The target is a bacterial DUF86 domain-containing protein.

Target sequence: MLAPRDLQYLLDILISAKLALNYVSRSSWSSFVEDVQLQDSVIRRLEVIGEAERRLSERTRVSLSRIPFIMMRNRIIHEYDKIVLEVVWDTVQQDLPTLVESLEKVLPAQEPEEQSYY

Starting nanobody sequence: QLQLVESGGGLVQAGGSLRLSCTASGRPELIGWFRQGPGKEREFVALILVPGGDIRYADSVKGRFTISRDNAKNTLYLQMNSLKSEDTAVYYCAAPDDDSPAISDVRYWGKGTRVTVSS

The predicted pose of the binder on its target:
């Protein structure tokens, strides 16, 4: 059972991961490197993920210990006062799909009916 | 900058239904509903992530509440069925800043609309 604030943090992780994946869904590495606005958008999603992961309660972290949170990768991005685009790209391509898949199993989604396609 | 205006609150008997509306002055990527009951902290109720149409609910309302959006009217809805006394709260339409969309860091709130469920 999740505390209400932990649910919000987990949803922020999930939603930001989905947004980052969507942002790059039609990009290649070469186009990503040339698009500063896309880079900034993706980096922002990873920052939201990292902060939300840090705010999770210890109880939730223990109960969800098998979720592949990306906390260590985000630390590399921030600790050097430099952005390493290869790490950003690799995190989105390699880690976020598994994170999304794992969180979707834990966080119940309600299937959309006809309300959101407009 | 973004303005959110709720309507539709009122008094309803337990087991009844009510539909809330929220008109937005813009088009946030992430928008949803929160509520605050008497003596409680404000809690998440439902959200829509506009790209992809992902919809999420708090466990306490799942199966009873339905969030939807009319993009042409910039209007968010919350259909509340099988209402319980525990659903008594002020309901807020809410959106984070588009620059950093996170429901744990909401920037824009409506004034709220009060829902009272009597037994």

All structures and outcomes here are computed predictions, with nothing measured in a lab.

## Asp98Ser

Problem: Is the Asp98Ser mutant predicted to weaken or strengthen the binder's association with the target?

Solution: It greatly weakens predicted binding, so the starting design remains the reference, the best design so far. Binder Asp98 only grazes target Arg45, yet the mutant cannot be placed reliably. So faint a contact does not explain the loss.

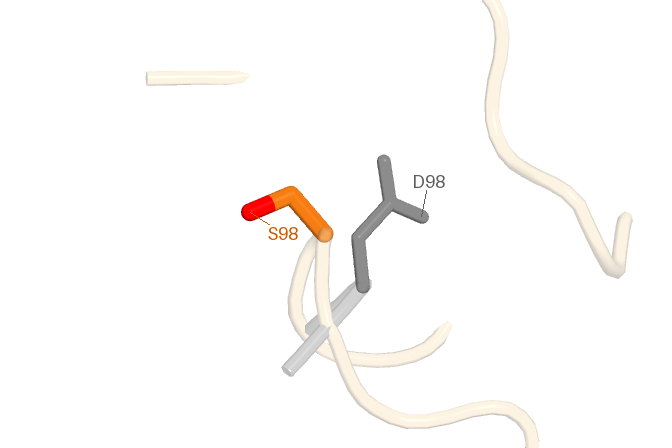
Asp98Ser, with no target residue near enough to draw; close-ups show old side chains gray, new ones orange and target residues blue. These views use one predicted model apiece and draw its polar contacts as dashes; some don't hold up in repeat predictions, and the text doesn't count them.

## Leu47Val

Problem: Does Leu47Val improve predicted binding, or is it a liability?

Solution: Neither, and the reference stands. Binder Leu47 brushes target Leu11 and Ile15, while the shorter valine brushes only Ile15. There is apparently little to lose.

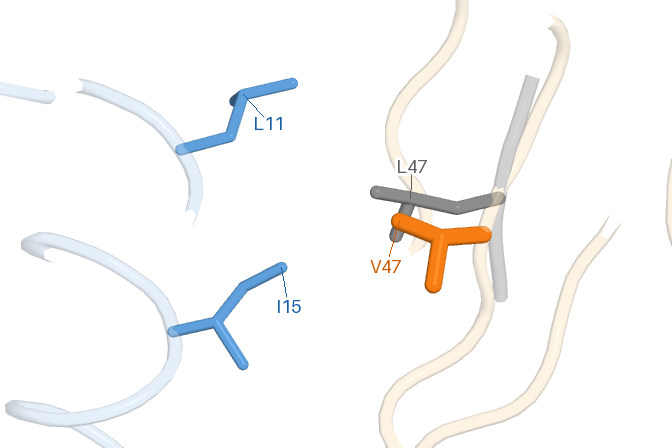
Leu47Val beside target Leu11 and Ile15.

## Ile55Phe and Ile103Val

Problem: Should Ile55Phe with Ile103Val be considered a predicted gain-of-binding mutant?

Solution: No, predicted binding falls sharply. In the reference, binder Ile55 rests on target Pro112, and binder Ile103 lies against target Gln8 and Leu11, with a backbone hydrogen bond to Asp12. The mutant has no dependable modelled position, and neither substitution can be blamed alone.

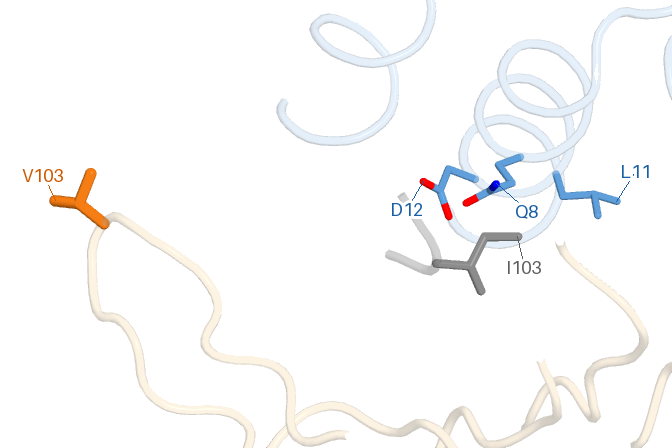
Ile103Val laid onto the reference pose, with target Gln8, Leu11 and Asp12.

## Ser104Tyr

Problem: Is Ser104Tyr worth making in the binder?

Solution: Not for binding, where little change is expected, so serine stays. Tyrosine keeps the contact with target Tyr9 and the backbone hydrogen bond to Asp12, and reaches Glu51, Ala52 and Arg55. This added packing may offset losing serine's side-chain hydrogen bond to Asp12.

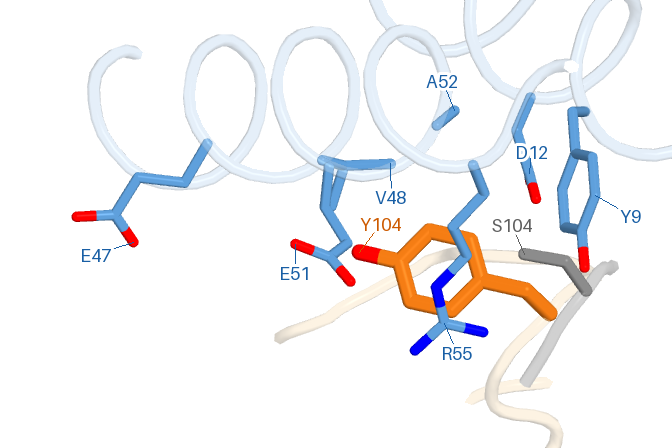
Ser104Tyr with target Tyr9, Asp12, Glu47, Val48, Glu51, Ala52 and Arg55.

## Gly52Leu

Problem: Would you keep the Gly52Leu mutant or drop it?

Solution: Keep it; predicted binding improves, and it becomes the reference. Binder Gly52 has no side chain and no lasting target contact. Leucine reaches target Lys18 and Asn22, probably helping because even polar residues offer carbon surface for packing.

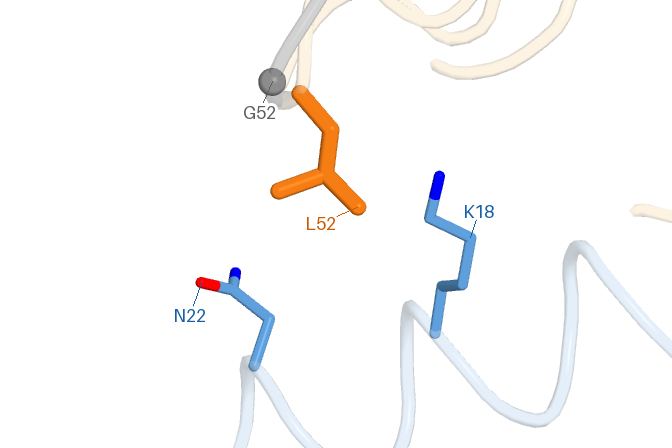
Gly52Leu beside target Lys18 and Asn22.

## Leu30Ile and Ser100Trp

Problem: Do Leu30Ile and Ser100Trp together weaken or strengthen the modelled association?

Solution: They strengthen it greatly in the prediction, and both enter the reference. Binder Leu30 skims target Ile15, whereas isoleucine settles against Ile15 and Leu19. Binder Ser100 hardly reaches target Arg44, Arg45 and Val48, whereas tryptophan's broad ring covers Glu47, Val48 and Glu51. Binder Glu29 also gains a hydrogen bond to target Tyr23. Fuller packing is the likely cause, though the credit cannot be divided.

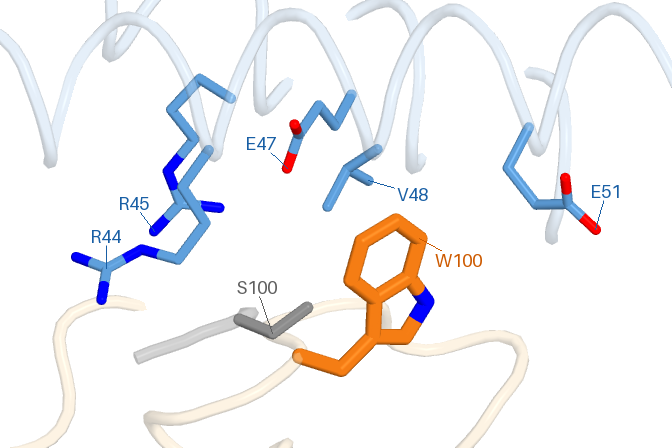
Ser100Trp with target Arg44, Arg45, Glu47, Val48 and Glu51.

## Leu52Phe

Problem: Is Leu52Phe expected to improve binding or to be a liability?

Solution: Neither; it is predicted to be neutral, and leucine stays. Both side chains lie against target Lys18 and Asn22, suggesting that leucine already supplies the useful bulk.

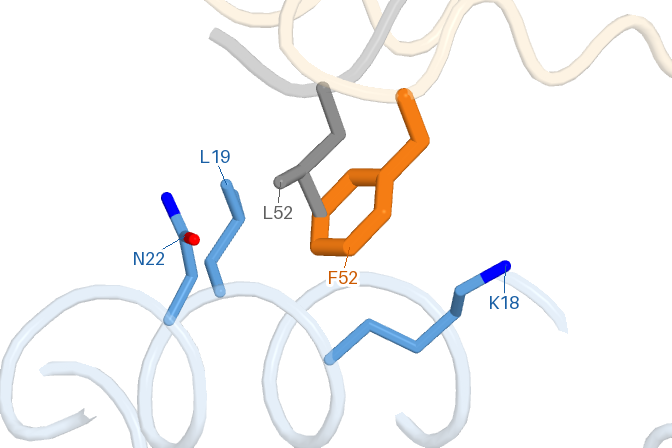
Leu52Phe beside target Lys18, Leu19 and Asn22.

## Ala102Lys and Ser104Asn

Problem: Does Ala102Lys with Ser104Asn count as a predicted gain in binding?

Solution: No, it is a large predicted loss. Binder residue 102 stays at the fringe of target Asp12 and Val48. Binder Asn104 hydrogen-bonds to target Gln8 but lacks serine's side-chain bond to Asp12, and binder Trp100 loses target Glu51. Either substitution could be unsettling the loop.

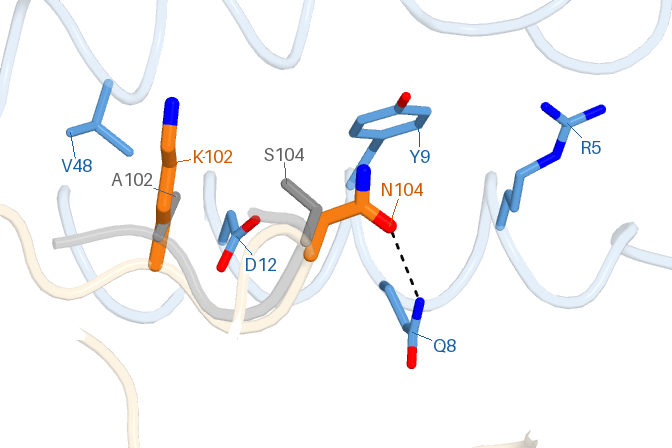
Ser104Asn and Ala102Lys with target Arg5, Gln8, Tyr9, Asp12 and Val48.

## Ile30Gln

Problem: Would Ile30Gln be worthwhile for the binder?

Solution: Probably not; binding is predicted to fall steeply. Binder Ile30 sits against target Ile15 and Leu19, and the mutant finds no convincing placement. Glutamine's polar amide probably suits this hydrophobic patch poorly.

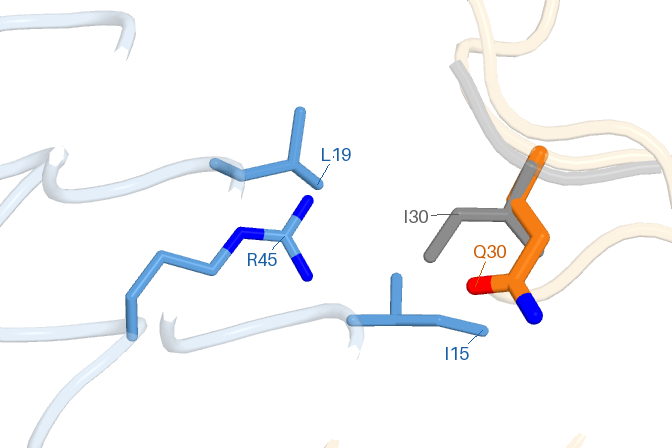
Ile30Gln laid onto the reference pose, with target Ile15, Leu19 and Arg45.

## Leu47Phe

Problem: Should Leu47Phe be kept or dropped?

Solution: Drop it; computed binding suffers. Phenylalanine adds target Leu11 to leucine's contact with Ile15, but binder Pro101 loses its contact with target Arg44 and its backbone hydrogen bond to Arg45. Since valine is tolerated in the starting design, excess bulk may be shifting the binder.

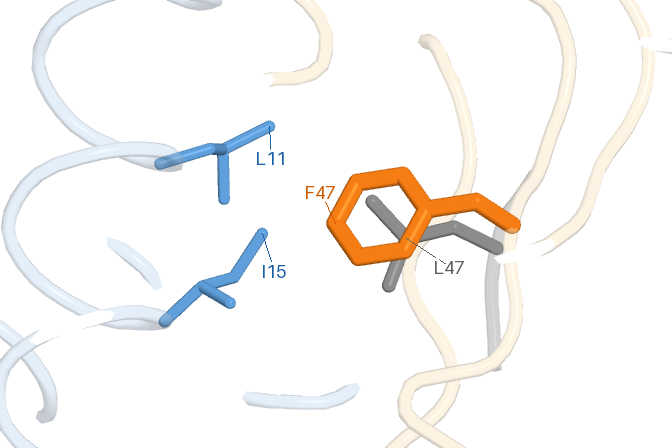
Leu47Phe beside target Leu11 and Ile15.

## Pro101Val and Ser104Asn

Problem: Does Pro101Val with Ser104Asn weaken or strengthen the predicted association?

Solution: It weakens it severely in the model. Binder Val101 holds target Arg45 but loses proline's contacts with Arg44 and Val48. Binder Asn104 keeps the hydrogen bonds to target Asp12 but leaves Gln8. Binder Trp100 also comes off target Glu47, Val48 and Glu51, a plausible cause that cannot be assigned to either substitution.

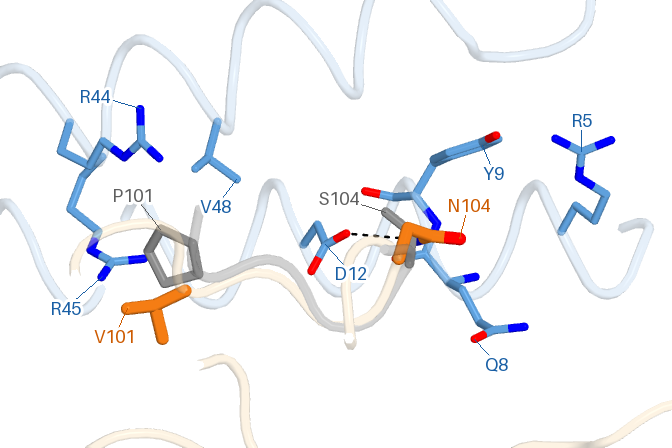
Ser104Asn and Pro101Val with target Arg5, Gln8, Tyr9, Asp12, Arg44, Arg45 and Val48.

## Ser104Trp

Problem: Does Ser104Trp improve modelled binding, or is it a liability?

Solution: It is a predicted liability. Tryptophan extends to target Val48, Glu51, Ala52 and Arg55, but gives up serine's contact with Gln8 and side-chain hydrogen bond to Asp12. As with tyrosine, wider contact brings no benefit, perhaps because it displaces a well-placed polar interaction.

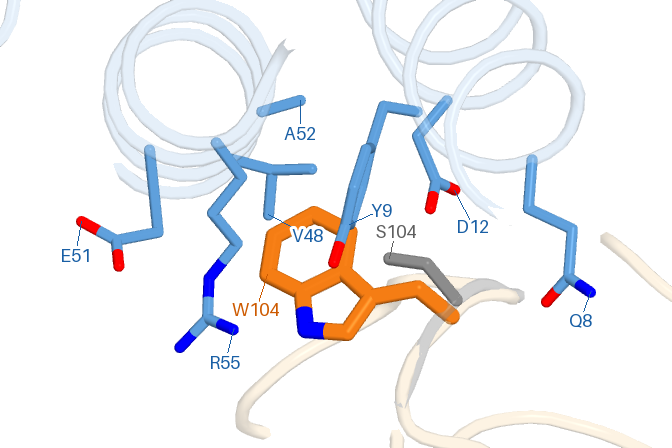
Ser104Trp with target Gln8, Tyr9, Asp12, Val48, Glu51, Ala52 and Arg55.

## Ser104Asp

Problem: Is Ser104Asp expected to be a gain-of-binding mutant?

Solution: No, a large loss is predicted. The mutant yields no trustworthy complex. Binder Ser104 hydrogen-bonds to target Asp12, so aspartate here probably brings negative charges together.

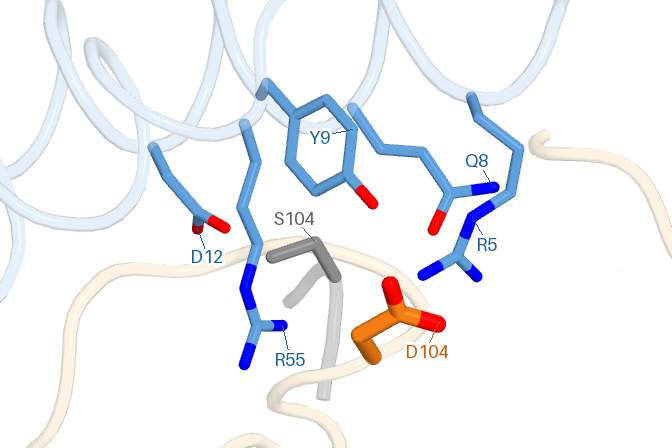
Ser104Asp laid onto the reference pose, with target Arg5, Gln8, Tyr9, Asp12 and Arg55.

## Leu49Phe

Problem: Is Leu49Phe worth adopting?

Solution: Probably not; binding is expected to fall. Binder Leu49 spans target Ile15 and Leu19, while phenylalanine keeps only Ile15. Binder Ile30 and Leu47 both lose target Ile15, suggesting that the ring crowds its neighbours off the patch.

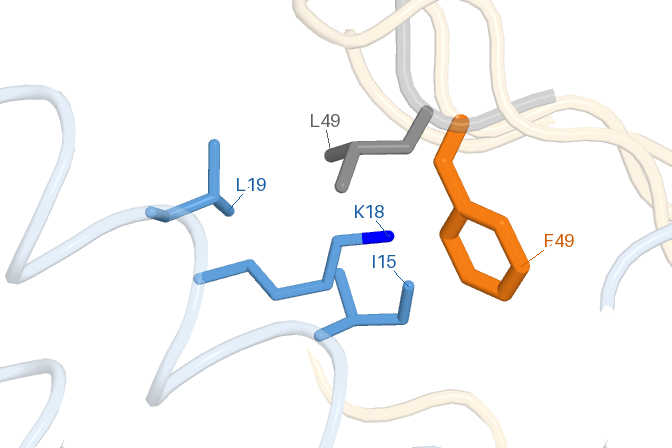
Leu49Phe beside target Ile15, Lys18 and Leu19.

## Glu29Leu

Problem: Would you keep Glu29Leu or drop it?

Solution: Either way, predicted binding hardly shifts, so the reference retains glutamate. Binder Glu29 hydrogen-bonds to target Tyr23 and forms a salt bridge with Arg45, while leucine merely brushes Leu19 and Tyr23. Those polar bonds may be worth little more than glutamate's bonds to water.

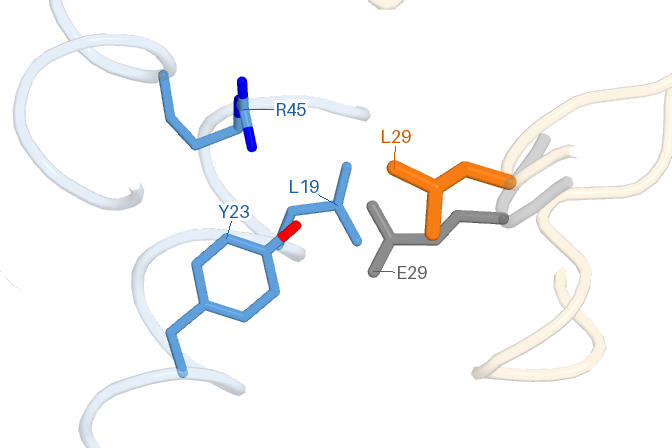
Glu29Leu beside target Leu19, Tyr23 and Arg45.

## Pro101Leu

Problem: Does Pro101Leu weaken or strengthen the computed association?

Solution: It strengthens predicted binding and becomes the reference. Of proline's target partners, Arg44, Arg45 and Val48, leucine keeps only Arg45, without the backbone hydrogen bond. However, binder Asp99 gains a salt bridge with target Arg44, and binder Asp99 and Trp100 gain backbone hydrogen bonds to target Arg45. The loop seems to reseat favorably, although binder Glu29 loses its polar bonds and binder Ile30 leaves target Ile15.

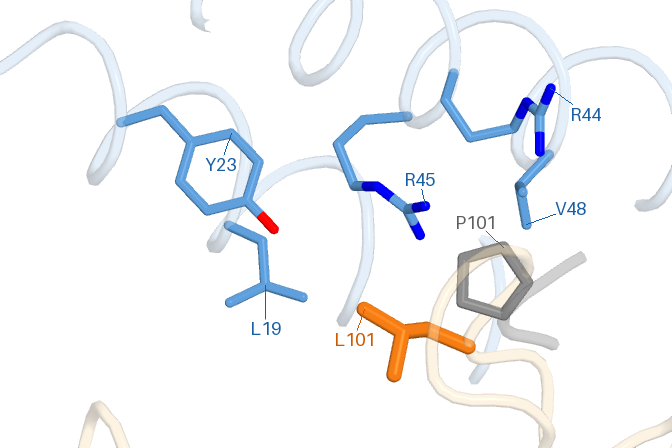
Pro101Leu with target Leu19, Tyr23, Arg44, Arg45 and Val48.

## Leu49Gln

Problem: Does Leu49Gln improve expected binding, or is it a liability?

Solution: It is a severe predicted liability. Binder Leu49 covers target Ile15 and Leu19, and with glutamine the binder's position becomes uncertain. Taken with the phenylalanine result, this suggests that the site needs both hydrophobicity and a fitting shape.

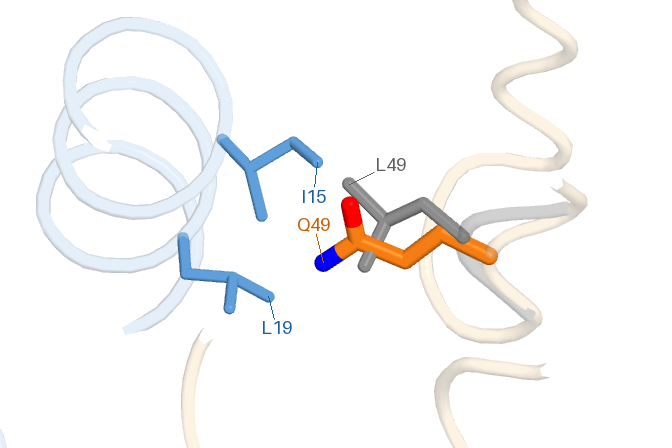
Leu49Gln laid onto the reference pose, with target Ile15 and Leu19.

## What the target wants

The best design carries Leu30Ile, Gly52Leu, Ser100Trp and Pro101Leu, and is predicted to bind far better than the start.

Final sequence: QLQLVESGGGLVQAGGSLRLSCTASGRPEIIGWFRQGPGKEREFVALILVPLGDIRYADSVKGRFTISRDNAKNTLYLQMNSLKSEDTAVYYCAAPDDDWLAISDVRYWGKGTRVTVSS

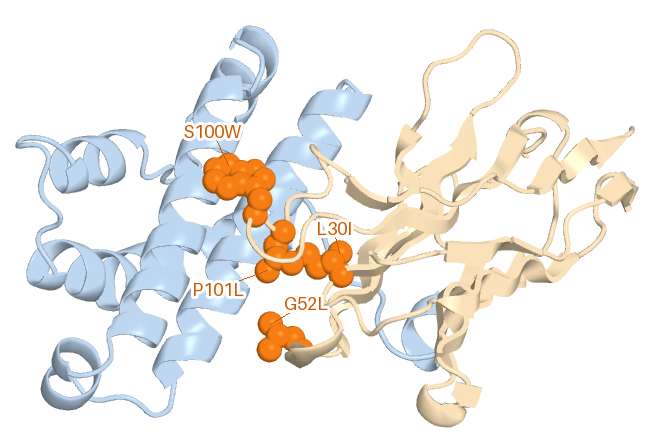
The final complex, target pale blue and binder pale orange, with side chains that differ from the start as orange spheres.

The predictions favor medium-sized aliphatic side chains at binder positions 30, 47 and 49, around target Ile15 and Leu19, and leucine or phenylalanine at binder position 52, against target Lys18 and Asn22. In the binder's long loop, they favor retaining Asp98, placing Asp99, Trp100 and Leu101 along the target helix from Arg44 to Glu51, and keeping Ile103 and a small, neutral Ser104 at target Asp12. The benefit of binder Trp100 is seen only together with Ile30.

Other modelled contacts go untested: binder Phe44 against target Leu7, Gln8 and Leu11, and salt bridges from binder Asp54 and Arg56 to target Lys18 and Glu104, respectively.

In the binder, the predictions disfavor polar glutamine at 30 or 49, bulky phenylalanine at 47 or 49, and negative charge or tryptophan at 104.